Tuning a minibinder against a Caenorhabditis remanei F-box associated protein

The target was an F-box associated domain-containing protein from Caenorhabditis remanei, possibly a single domain of it: MEIDCKSVVLRKNLIWDMKWNVFLQKWIAMETNQNLEYLELDHRELNVFRHRVLYGIPHEVVDEGVKRVLKIRSDATQEIRGGIDIKRIDGKTATFFEYRTTRIQFLAMSVH

The starting design was a 66-residue minibinder: MLTSKEILEKILKDVEKIPNEKAKKLAKEFVEFFPEEFANPEVFSEEEAIIILDSNGQEIEFKFSQ

The site centred on the target's strand from K6 to R11, the loops at either end, and a helix carrying K19, W20, V22, F23 and K26. The binder met it with its second helix, its first strand and the residues between them. All structures and outcomes here were computed, and none was measured. Each mutant was built from, and compared with, the best design up to that point, called the working design. Substitutions always refer to the binder.

1. In the V43L mutant, binding was predicted to be weaker than in the starting design. The binder's loop residue V43 had made a backbone hydrogen bond with target L14 and rested against L14 and I15. The mutant could not be placed reliably on the target, so its contacts are unknown, but the longer leucine may have fitted poorly so close to a backbone pairing.

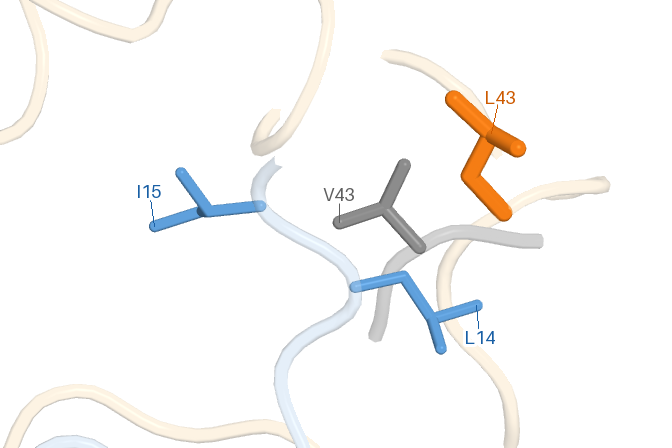
V43L beside target L14 and I15, with the old side chain in gray, the new one in orange and target residues in blue. Throughout, dashed lines are the polar contacts of just the one model drawn; the discussion ignores those that don't recur across predictions.

2. Set against the working design, L26T/I50L had inferior predicted binding. L26, on the binder's second helix, had covered target C5, K6 and V8, while I50, on its first strand, had touched target R11. No dependable bound structure emerged. Threonine offers less nonpolar surface and suits helices less well than leucine, but the two substitutions could not be judged separately.

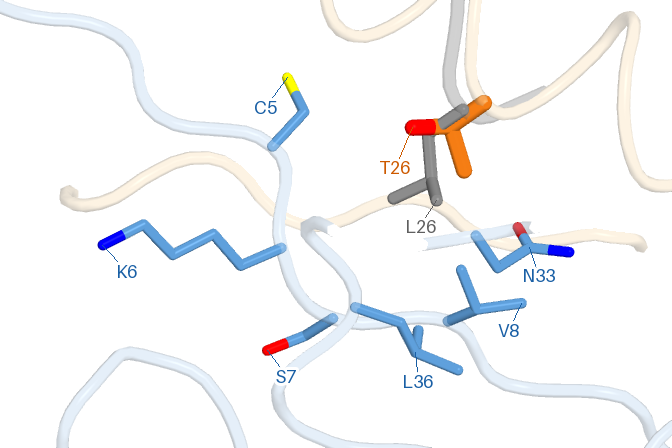
L26T with target C5, K6, S7, V8, N33 and L36.

3. Carrying E48S/L53I, the modelled complex appeared more stable. The binder's loop residue E48 had only grazed target R11, whereas serine hydrogen-bonded to the backbone of target K12. On the binder's strand, L53 had touched target C5, while isoleucine met target R73 and paired its backbone with S7. Binder I50 also gained target V8 and L10, and I51 gained V9. Isoleucine favors strands, so the pair may have helped the two proteins' strands align. Both were carried forward.

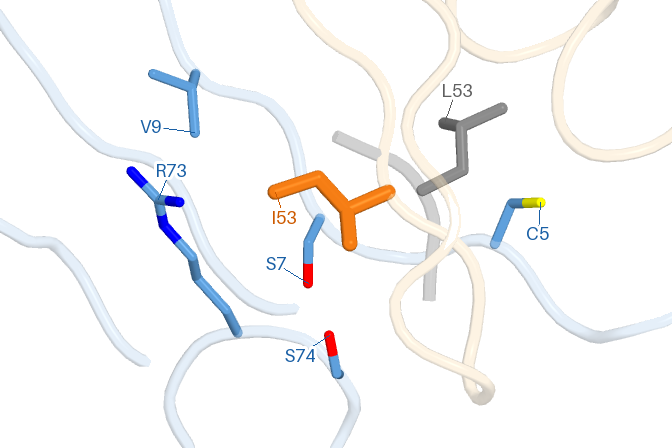
L53I with target C5, S7, V9, R73 and S74.

4. Between L26Q/I51K and the working design, the mutant was predicted to bind far more weakly. Binder Q26 still reached target K6 and V8 and hydrogen-bonded to the backbone of C5. K51 kept the backbone bond to target V9 but lost isoleucine's nonpolar contact with it, and brought a positive charge near target R11. Binder N20 and E21 also let go of target I3 and E2. New salt bridges elsewhere apparently did not compensate.

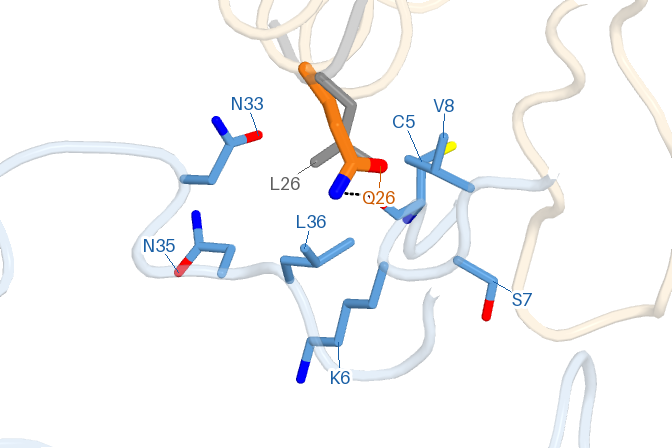
L26Q with target C5, K6, S7, V8, N33, N35 and L36.

5. The predicted interaction suffered badly with A23P/F44Y. Proline kept alanine's contact with target C5, but it lacks a backbone NH and may have distorted the binder's second helix, since nearby N20 and E21 lost their hold on target I3 and E2. In the binder's loop, F44 had touched target N13, whereas tyrosine found no lasting partner. Either change could have been responsible.

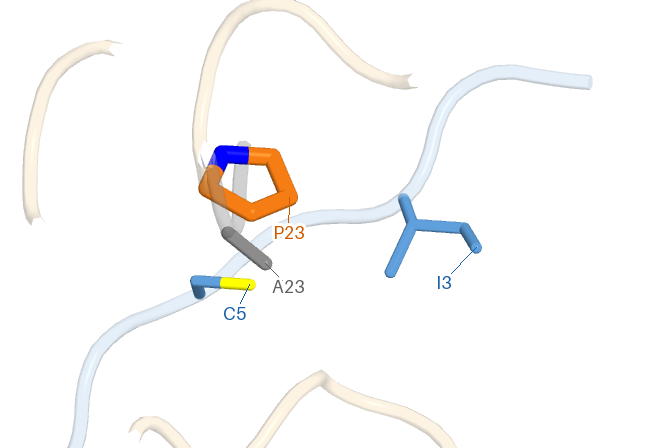
A23P with target I3 and C5.

6. F33Y/E37Q greatly weakened predicted binding. The binder's helical F33 had lain against target V22, F23, K26 and T32, of which tyrosine kept only T32. Binder Q37 still touched target K19 but lost glutamate's salt bridge to it and the contact with I15. A hydroxyl on a largely nonpolar patch and the loss of a charge pair were both plausible costs.

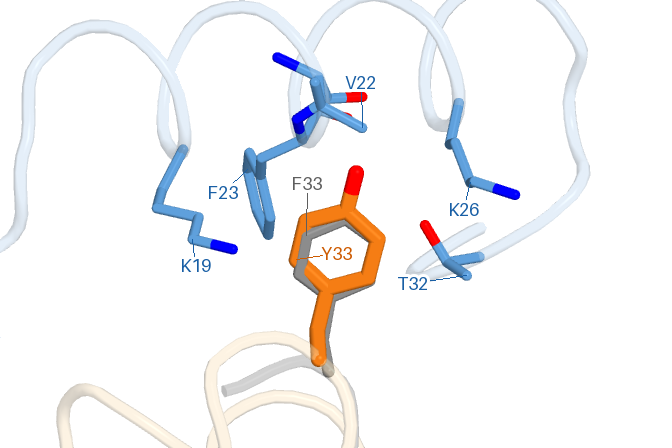
F33Y with target K19, V22, F23, K26 and T32.

7. In the A23L mutant, computed binding was far weaker than in the working design. The binder's A23 had sat directly against target C5, and with leucine the complex could not be modelled with confidence. Together with the proline mutant, this suggested a tight spot with room for little more than a methyl group.

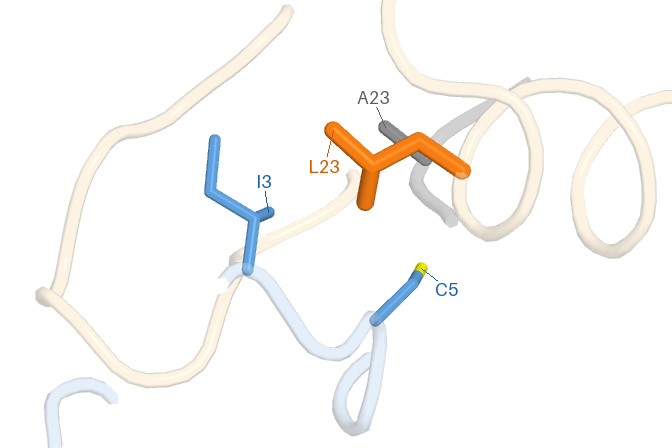
A23L with target I3 and C5.

8. Against the working design, E47Y/I50Y showed far inferior predicted binding. The binder's loop residue E47 had only brushed target R11 and K12, while I50 had nestled against target V8 and L10. The mutant had no reliable placement. Crowding by a ring at position 50 was one possibility, though the loss of an acid near two basic residues could also have mattered.

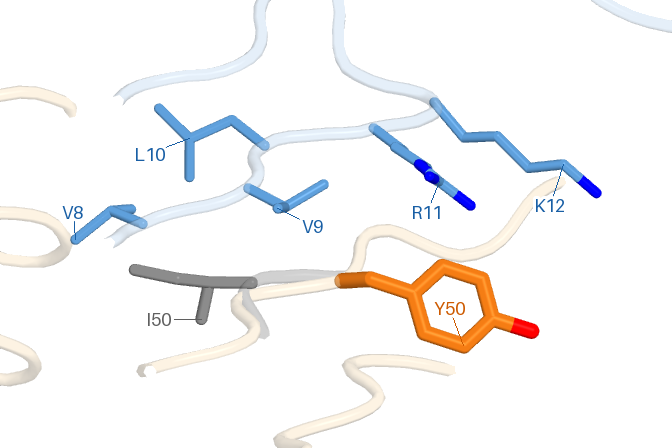
I50Y with target V8, V9, L10, R11 and K12.

9. With E29A/I50L, the complex was predicted to be more stable. The binder's helical E29 had leaned on target N33, which alanine hardly reached. Binder L50 kept target L10 but gave up V8, and binder F44 gained L10. Alanine may have steadied the helix, or leucine may have let neighbors settle around L10. I50L had also been part of mutant 2, so its effect may depend on context. Both substitutions joined the working design.

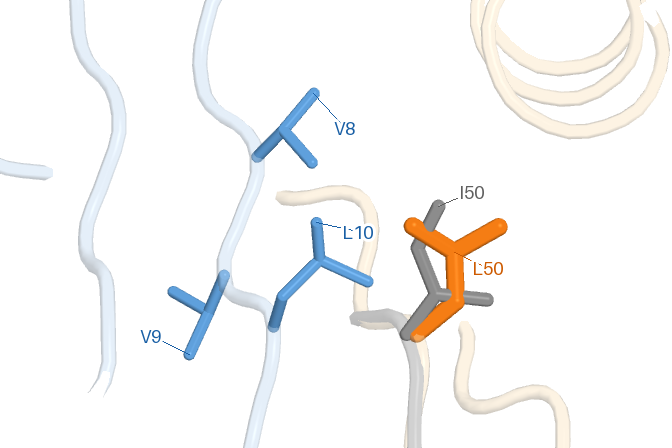
I50L with target V8, V9 and L10.

10. N20D/V43A was predicted to bind far more weakly than the working design. The binder's loop residue N20 had hydrogen-bonded to the backbone of target I3. Aspartate, which lacks the amide donor and would lie near the target's acidic E2 and D4, made no lasting contact. Binder A43 kept the backbone bond to target L14 but lost valine's side-chain contacts with L14 and I15. Alongside V43L, this hinted that valine was a good size here.

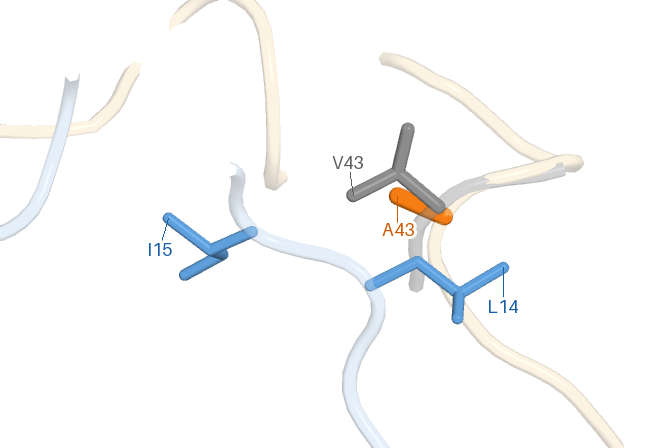
V43A with target L14 and I15.

11. The modelled interaction suffered heavily with I51N/S55F. Binder N51 kept the backbone bond to target V9 but, like lysine earlier, lost the nonpolar contact. In the binder's loop, F55 kept a backbone pairing with target D4 and lay against D4 and D75, but lost serine's additional hydrogen bond to the D4 backbone. The pair put a polar group by a nonpolar residue and a ring among acids, and either mismatch may have hurt.

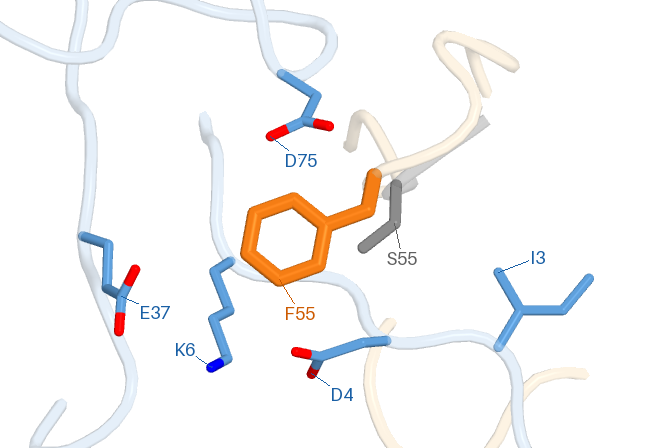
S55F with target I3, D4, K6, E37 and D75.

12. L50Y sharply weakened predicted binding. The binder's L50 had rested on target L10, and tyrosine again left no trustworthy bound structure. This time it was the only substitution, supporting the inference that the position accommodates an aliphatic side chain but not a bulky, polar-tipped ring.

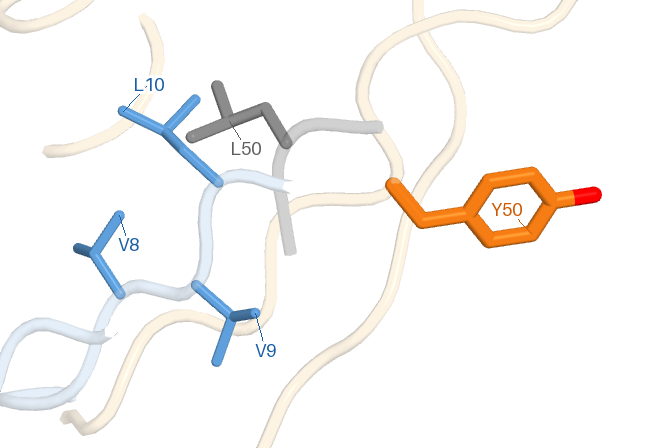
L50Y, laid onto the earlier design's pose, with target V8, V9 and L10.

13. In the K22N/L26V mutant, predicted binding was weaker than in the working design. On the binder's second helix, asparagine traded K22's salt bridge with target D4 for a hydrogen bond to the I3 backbone and a contact with C5. L26 had covered target K6 and V8, whereas valine only skimmed C5 and V8. Every replacement of L26 had fared worse, though always with a second substitution present.

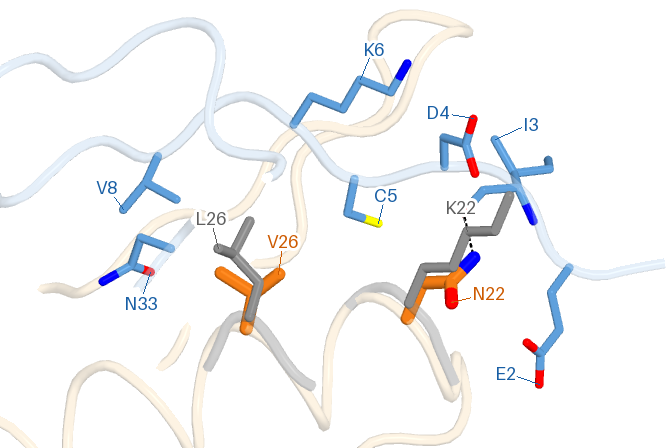
K22N/L26V with target E2, I3, D4, C5, K6, V8 and N33.

14. Compared with the working design, I11L had superior predicted binding. Neither side chain at this position in the binder's first helix made a lasting contact with the target. Elsewhere, binder D54 gained target C5 and binder S55 gained D4, while K22 lost its salt bridge to target D4. The contacts did not clearly explain the gain, though leucine may have suited the binder's own fold better. I11L was carried forward.

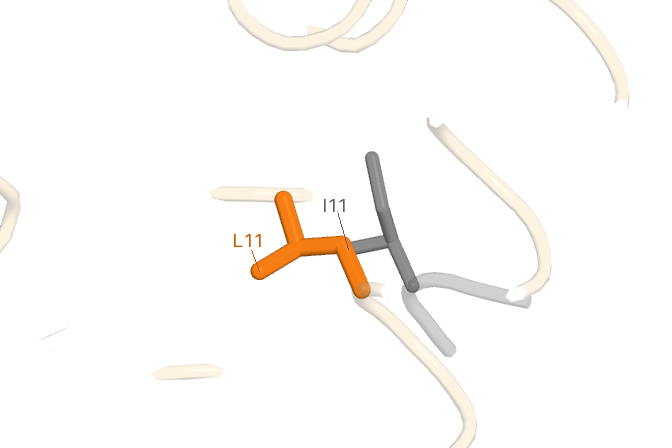
I11L, with no target residue close enough to be drawn.

15. Carrying F34L, the modelled complex appeared far less stable. The binder's loop residue F34 had spanned target I15, K19, W20 and F23, and the leucine mutant could not be positioned with any certainty. Being nonpolar was apparently not enough, and this aromatic patch probably needed a broad, flat ring.

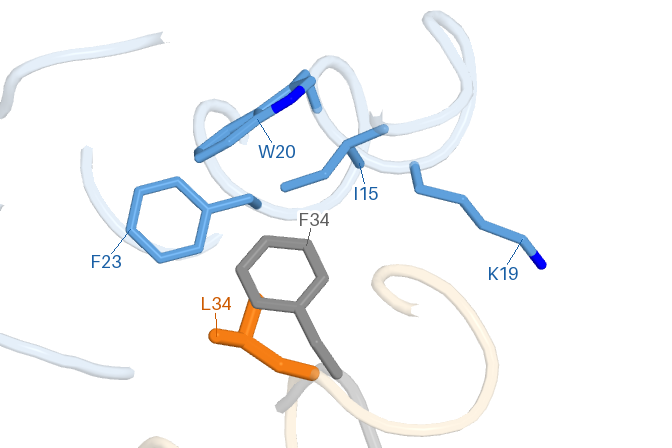
F34L with target I15, K19, W20 and F23.

16. A29E/S48E, which restored two starting residues, was predicted to bind far more weakly than the working design. Binder E29 regained target N33, but E48 lost serine's hydrogen bond to the backbone of target K12 and merely grazed R11. Binder V43, I52 and D54 lost target I15, V8 and C5, respectively. The result supported keeping A29 and S48 without showing which mattered more.

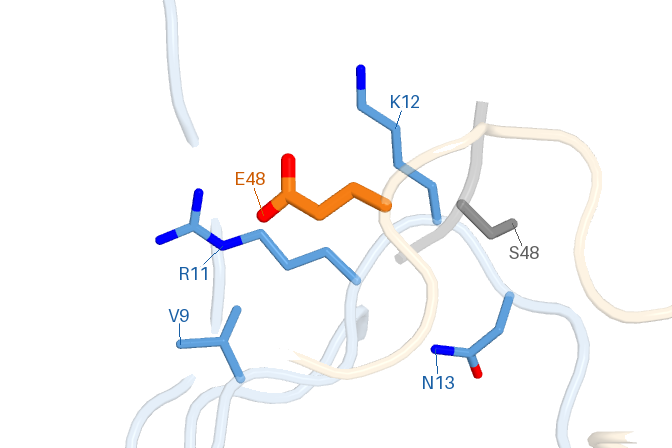
S48E with target V9, R11, K12 and N13.

17. The computed interaction suffered greatly with K28R/A49P. Neither lysine nor arginine at the binder's helical position 28 held a target contact. On the strand, A49 had made a backbone hydrogen bond with target R11, whereas proline only brushed V9, L10 and R11. Proline cannot donate such a bond, making it the likelier culprit.

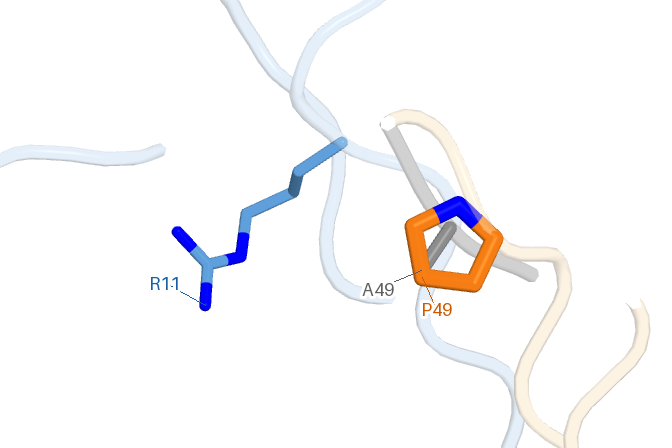
A49P with target R11.

18. F30H greatly weakened predicted binding. From the binder's second helix, F30 had reached target V8, L10, F23, N33, L36 and L39. Histidine kept only V8 and F23, probably being too small and polar for this mostly hydrophobic pocket. Binder K22 regained its salt bridge to target D4, as in the previous two mutants, again without rescuing the design.

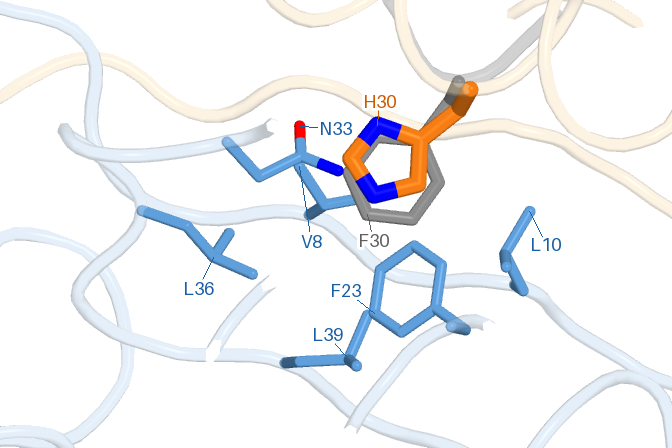
F30H with target V8, L10, F23, N33, L36 and L39.

The best design overall was mutant 14, carrying I11L/E29A/E48S/I50L/L53I. It had a confidently modelled interface and was predicted to bind far better than the starting design.

Its sequence was: MLTSKEILEKLLKDVEKIPNEKAKKLAKAFVEFFPEEFANPEVFSEESALIIIDSNGQEIEFKFSQ

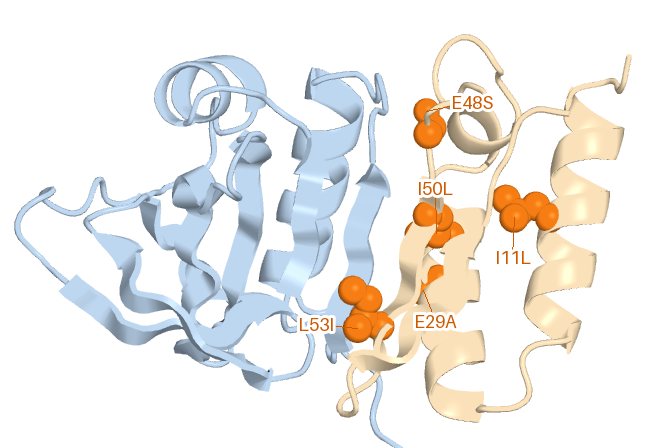
The whole final complex, with the target in pale blue, the binder in pale orange and the side chains that differ from the start as orange spheres.

Against this target, the predictions favored hydrophobic anchors beside a paired strand. Phenylalanine was preferred at binder position 30, in the pocket around target V8, L10, F23, L36 and L39, and at 34, against target I15, W20 and F23. Paired substitutions also pointed, less firmly, to F33 on the target's helix, E37 opposite target K19, and L26 over target C5, K6 and V8.

Along the strand, the predictions favored backbone bonds from binder A49, I51 and I53 to target R11, V9 and S7, with aliphatic side chains at 50, 51 and 53. Around it, they favored small polar residues that bond to the target's backbone (binder N20, S48 and S55), alanine at 23 against target C5, and valine at 43 against target L14 and I15. The best design also held alanine at 29 and, away from the interface, leucine at 11.

The clearest things to avoid were extra bulk at binder positions 23, 43 and 50 and smaller side chains at 30 and 34. Proline at 23 or 49 and polar residues at 51 also looked unfavorable, though they were only tried in pairs. Extra salt bridges did not appear to make up for lost hydrophobic contact or backbone pairing.